Side-chain replacements in an antibody Fv modelled against HUA2

The target was ENHANCER OF AG-4 protein 2 (HUA2) from Arabidopsis thaliana, its residues written here without a chain label: EAAISRDAFEGMLETLSRTRESIGRATRLAIDCAKYGLASEVVELLIRKLESESHFHRKVDLFFLVDSITQHSHSQKGIAGASYVPTVQAALPRLLGAAAPPGTGASDNRRKCLKVLKLWLERKVFPESLLRRYIDDIRASG

The starting Fv, numbered sequentially along its heavy chain (HC) and light chain (LC), was: VH: QVQLVESGGGLVKPGGSLRLSCAASGFTFSEYYMHWIRQAPGKGLEWVSKISSSGSYIYYADSVKGRFTISRDNAKSSLYLQMNSLRAEDTAVYYCARETLTHEYNPSAGYFDYWGQGTLVTVSS VL: DIQMTQSPSSLSASVGDRVTITCQASQDIENYLNWYQQKPGKAPKLLIYDASNLKTGVPSRFSGSGSGTDFTFTISGLQPEDIATYYCQQYYDRPLTFGGGTKVEIK

Every structure and every effect on binding described here was computed, and none was measured in an experiment.

With HC threonine 102 changed to tryptophan in CDR-H3, predicted binding probably fell relative to the starting design, which served as the reference. HC Thr102 had hydrogen-bonded to the target's Gln71 and rested against Leu119, whereas the mutant could not be placed reliably on the target. An indole is much larger than a threonine side chain and lacks its hydroxyl, so either crowding or a lost hydrogen bond may have been responsible. Threonine was retained.

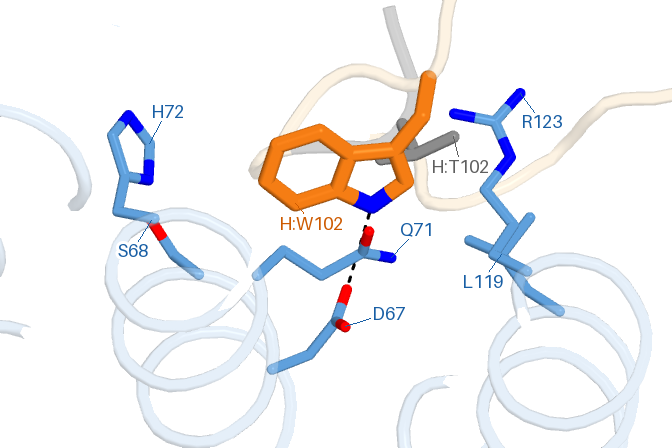
HC threonine 102 to tryptophan near Gln71, Leu119 and Arg123, with the old side chain gray, the new one orange and target residues blue. Throughout, dashed lines are the polar contacts of just the one model drawn; only those that persist from model to model count as bonds in the text.

HC serine 108 to arginine in CDR-H3, together with LC arginine 94 to histidine in CDR-L3, was predicted to make the Fv a weaker binder. HC Ser108 had only grazed Lys115, while LC Arg94 had formed a salt bridge with Glu122. The mutant's binding geometry was uncertain. Histidine, being mostly neutral, would sustain that bridge poorly, and an arginine near Lys115 might be repelled, but the two effects could not be separated. Neither replacement was kept.

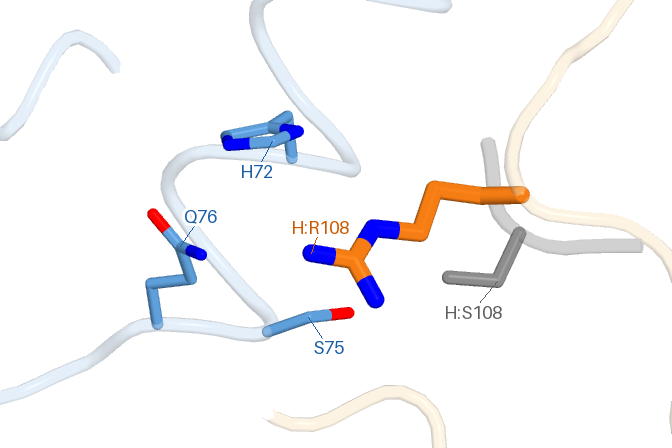
HC serine 108 to arginine, with the old binder superimposed on the new pose near His72, Ser75 and Gln76.

For HC serine 108 to tryptophan, combined with LC tyrosine 92 to aspartate in CDR-L3, the computed verdict on binding was highly favorable. Where the serine had scarcely reached the target, HC Trp108 lay against Phe64 and Lys115. LC Tyr92 had touched Lys118 and hydrogen-bonded to Arg139; LC Asp92 instead formed salt bridges with Arg111 and Lys115 and a backbone hydrogen bond to Lys115. A broad ring plausibly suited the phenyl group and the lysine's hydrocarbon stem, while a carboxylate complemented the basic helical surface.

The whole Fv also shifted, bringing HC Tyr57 against Arg123 and LC Glu30 near the similarly charged Asp108, so the gain could not be assigned to either replacement alone. This double mutant became the reference.

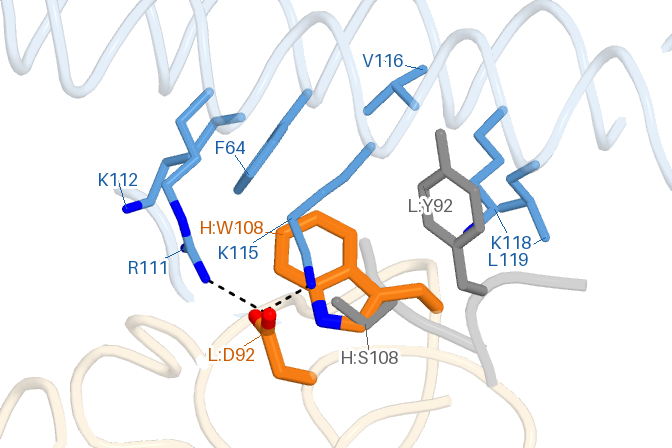
HC serine 108 to tryptophan and LC tyrosine 92 to aspartate, shown with Phe64, Arg111, Lys115 and Lys118.

Carrying HC tyrosine 57 to phenylalanine in CDR-H2 and LC aspartate 92 back to tyrosine, the Fv was predicted to bind far more weakly than the reference. HC Tyr57 had hydrogen-bonded to His74 and leaned on His74 and Arg123, and LC Asp92 had paired with Arg111 and Lys115. No dependable model of the new complex emerged. Removing the hydroxyl, the carboxylate or both probably cost polar anchoring, and the reference stood.

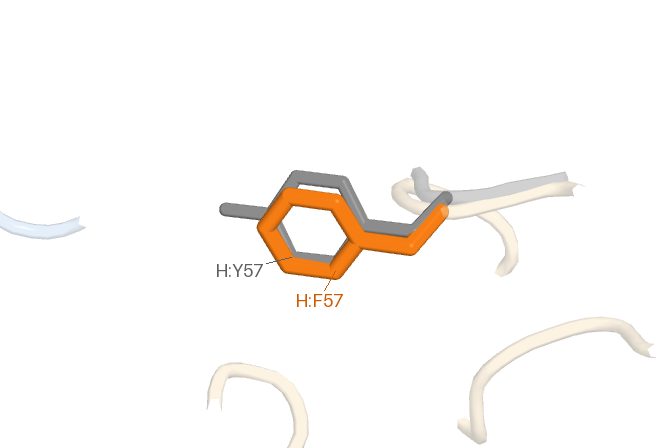
HC tyrosine 57 to phenylalanine, with the old binder superimposed on the new pose and no target residue near enough to draw.

The next mutant changed HC histidine 103 to tyrosine in CDR-H3 and was computed to be neutral for binding. Either ring lay against Thr19 in a target loop, and either residue shared a main-chain hydrogen bond with Arg20. Although some contacts changed elsewhere, tyrosine seemed simply to do the same local job. It was not adopted.

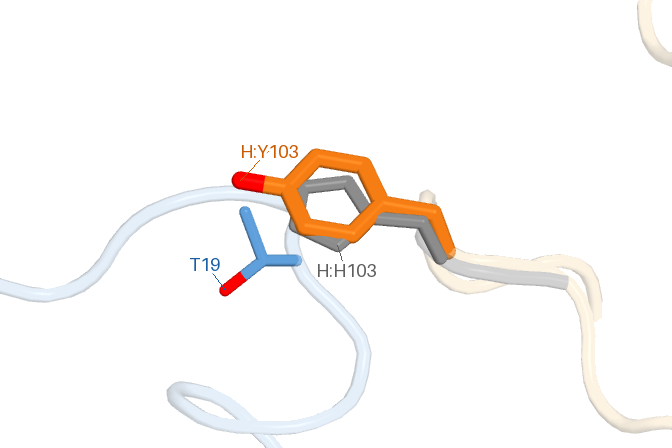
HC histidine 103 to tyrosine beside Thr19.

With LC tyrosine 32 changed to tryptophan in CDR-L1, predicted binding fell. The tyrosine had only brushed Lys112 and Lys115, and the tryptophan made fuller contact with Lys112. Among other rearrangements, however, HC Thr102 lost a hydrogen bond to Arg20 and LC Glu30 lost its packing against Arg111. Accommodating the larger ring may have cost more than it returned, and tyrosine stayed.

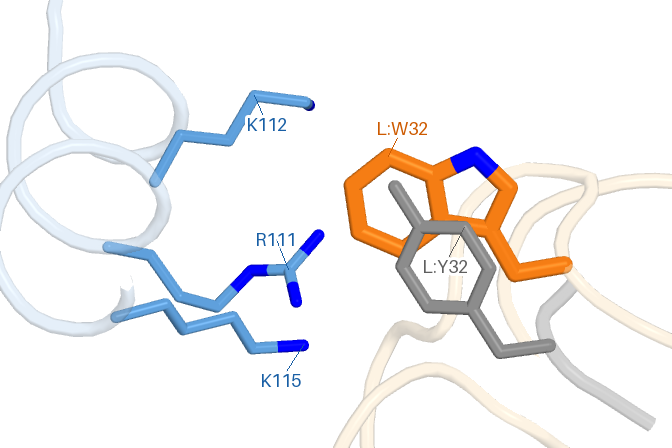
LC tyrosine 32 to tryptophan, shown with Arg111, Lys112 and Lys115.

HC histidine 103 to arginine was predicted to make the Fv a stronger binder than the reference. The main-chain hydrogen bond with Arg20 persisted, while packing against Thr19 disappeared. Elsewhere, HC Tyr59 met Glu122, LC Tyr32 settled against Lys115, and HC Pro107 exchanged Phe64 for Leu119. The arginine made no new contact that would explain the gain, which may have been indirect. This mutant became the reference.

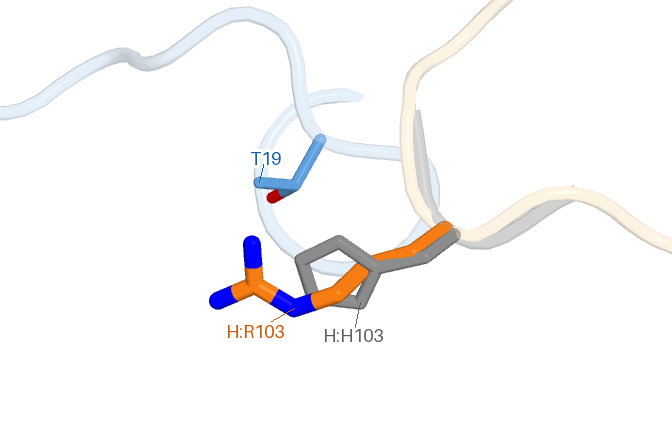
HC histidine 103 to arginine beside Thr19.

For HC leucine 101 to glutamine in CDR-H3, the computed verdict was unfavorable. Leucine had made only glancing contact with Arg20, whereas glutamine both lay against it and hydrogen-bonded to it. Nearby HC residues also engaged Arg20, but HC Tyr33 lost its hydrogen bond to Arg123, HC Pro107 returned from Leu119 to Phe64, and LC Tyr32 eased away from Lys115. These changes, or the cost of stripping water from an amide, may have outweighed the new bond. Leucine was retained.

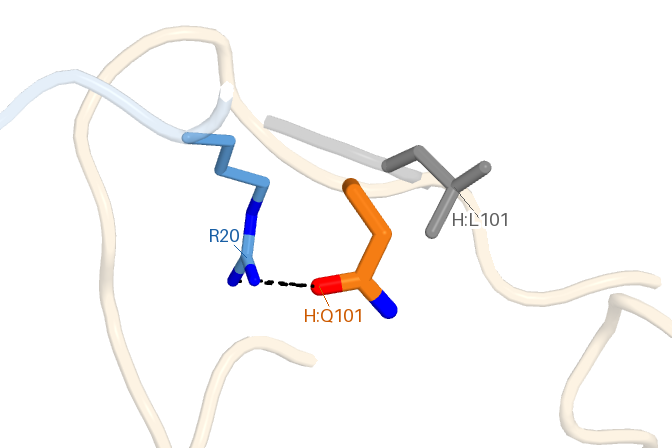
HC leucine 101 to glutamine beside Arg20.

Carrying HC lysine 50 to tryptophan in CDR-H2, the Fv roughly matched the reference in predicted binding. HC Lys50 had held its positive charge close to Arg123, and the indole replaced that apparent repulsion with packing against the same residue. However, HC Tyr33 and HC Tyr59 lost their hydrogen bonds to Arg123, which may have cancelled the benefit. The reference was unchanged.

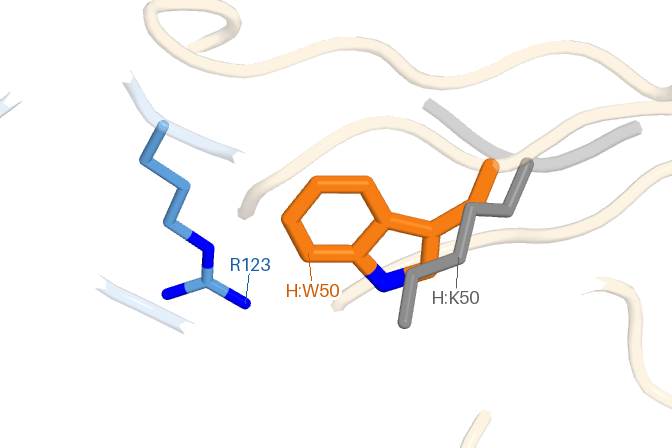
HC lysine 50 to tryptophan beside Arg123.

Another mutant changed HC lysine 50 to threonine, and its predicted effect was neutral. The short side chain removed the charge near Arg123 but found no lasting partner on the target. Elsewhere, LC Asp93 gained a salt bridge with Lys118 as LC Glu30 lost its bridge with Arg111. Removing the charge was apparently not enough, and threonine was not carried forward.

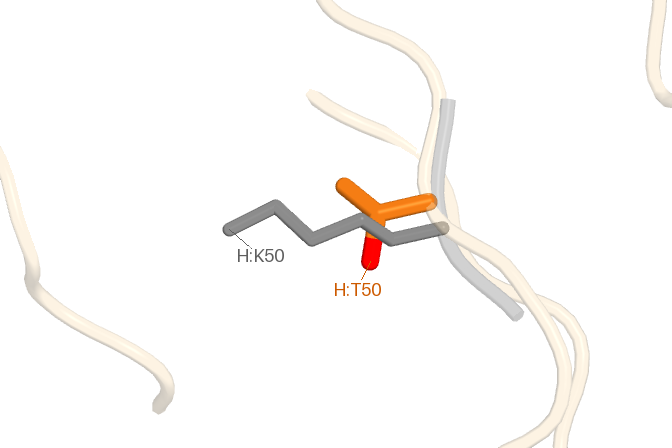
HC lysine 50 to threonine, with no target residue near enough to draw.

With HC lysine 50 changed to tyrosine, predicted binding rose. In place of a cation near Arg123, HC Tyr50 offered hydrogen bonds to both Glu122 and Arg123 and rested against Glu122, although HC Tyr59 gave up its hydrogen bond to Arg123. Tryptophan and threonine had also removed the charge, so tyrosine's advantage probably lay in holding a hydroxyl, able to donate and accept, far enough out to reach this oppositely charged pair. The mutant became the reference.

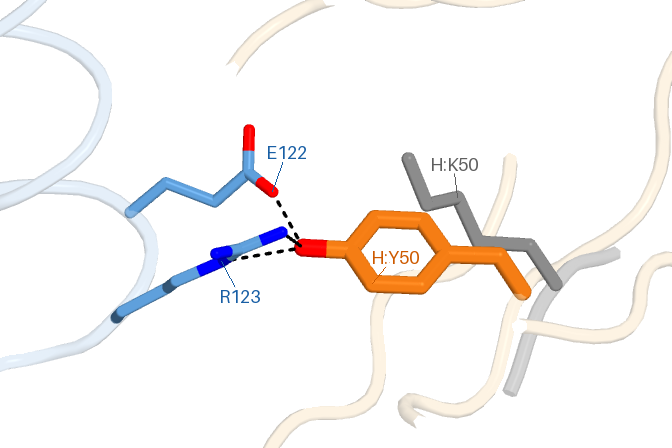
HC lysine 50 to tyrosine, shown with Glu122 and Arg123.

HC serine 54 to glutamine and HC serine 56 to leucine, both in CDR-H2, were predicted to leave the Fv about as strong a binder as the reference. HC Ser54 had lacked a consistent partner, while the longer glutamine reached Lys77. HC Ser56 had touched Ser75 and hydrogen-bonded to its backbone; leucine lay against His74 and Ser75 without that bond. Added packing seemed to balance lost polar contact, and neither replacement was kept.

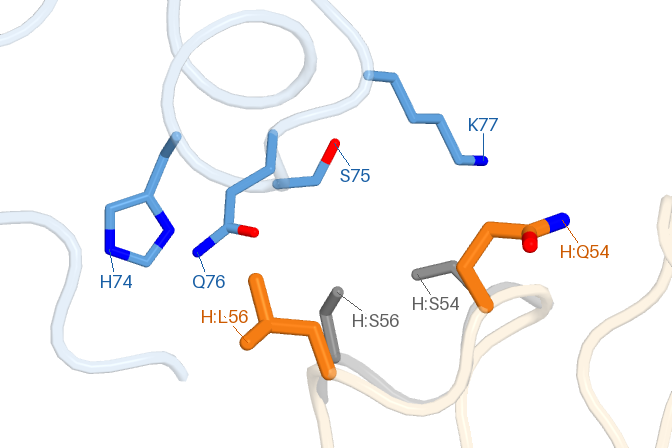
HC serine 54 to glutamine and HC serine 56 to leucine, shown with His74, Ser75, Gln76 and Lys77.

For LC glutamate 30 to tyrosine in CDR-L1, the computed verdict was neutral. The glutamate had sat near the negative charge of Asp108, whereas the tyrosine leaned on Arg111. An acid here may have been attracted by the target's basic residues as well as repelled by Asp108, leaving little to gain from its removal. Glutamate stayed.

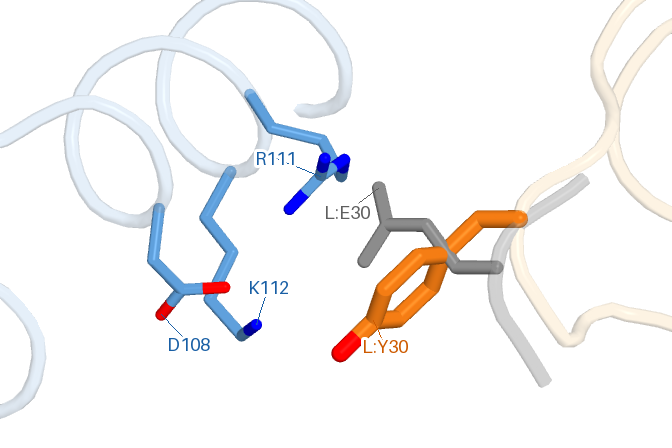
LC glutamate 30 to tyrosine, shown with Asp108, Arg111 and Lys112.

Carrying HC leucine 101 to tryptophan, the Fv formed a modelled interaction about equal to that of the reference. Leucine already lay against Arg20 in this reference, and the larger ring found no additional partner. HC Arg103 gained contact with Thr19, while HC Ser56 lost its hydrogen bond to the Ser75 backbone. Taken with the glutamine mutant, this suggested that nonpolar character mattered more here than size. The replacement was not adopted.

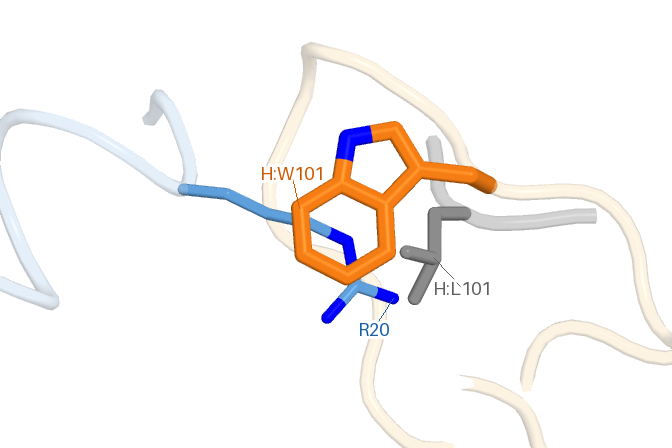
HC leucine 101 to tryptophan beside Arg20.

The best design overall combined HC Tyr50, HC Arg103, HC Trp108 and LC Asp92. Its interface was modelled with confidence, and it was predicted to bind far better than the starting Fv. Its sequence was: VH: QVQLVESGGGLVKPGGSLRLSCAASGFTFSEYYMHWIRQAPGKGLEWVSYISSSGSYIYYADSVKGRFTISRDNAKSSLYLQMNSLRAEDTAVYYCARETLTREYNPWAGYFDYWGQGTLVTVSS VL: DIQMTQSPSSLSASVGDRVTITCQASQDIENYLNWYQQKPGKAPKLLIYDASNLKTGVPSRFSGSGSGTDFTFTISGLQPEDIATYYCQQYDDRPLTFGGGTKVEIK

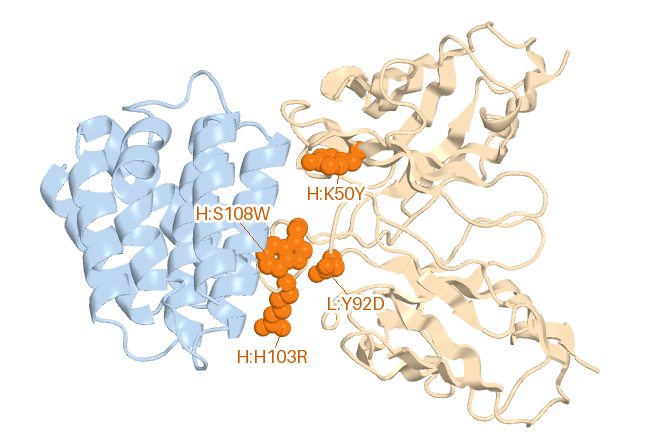
The whole final complex, with the target pale blue, the binder pale orange and the side chains that differ from the start as orange spheres.

On the target's basic helical surface, the predictions favored an acid at LC 92 facing Lys115, together with a large aromatic at HC 108 covering Phe64, Lys112 and Lys115, a benefit seen only as a pair. At Glu122 and Arg123, they favored tyrosine at HC 50 over lysine, threonine or tryptophan, accompanied by HC Tyr33, HC Tyr57 and the salt bridge from LC Arg94. Along the Arg18 to Arg20 loop, CDR-H3 supplied main-chain hydrogen bonds, with HC Tyr105 also reaching Ile23, Phe64, Asp67 and Ser68. There the preferred side chains were arginine at HC 103 and a nonpolar residue at HC 101.

The predictions disfavored glutamine at HC 101 and tryptophan at LC 32, and probably tryptophan at HC 102. They also disfavored HC Arg108 paired with LC His94, and the joint loss of the HC Tyr57 hydroxyl and the LC Asp92 charge. Extra bulk at HC 54, HC 56, HC 101 or LC 30 brought no clear predicted gain, suggesting that this surface rewarded matched charge, reach and hydrogen bonding more than added contact alone.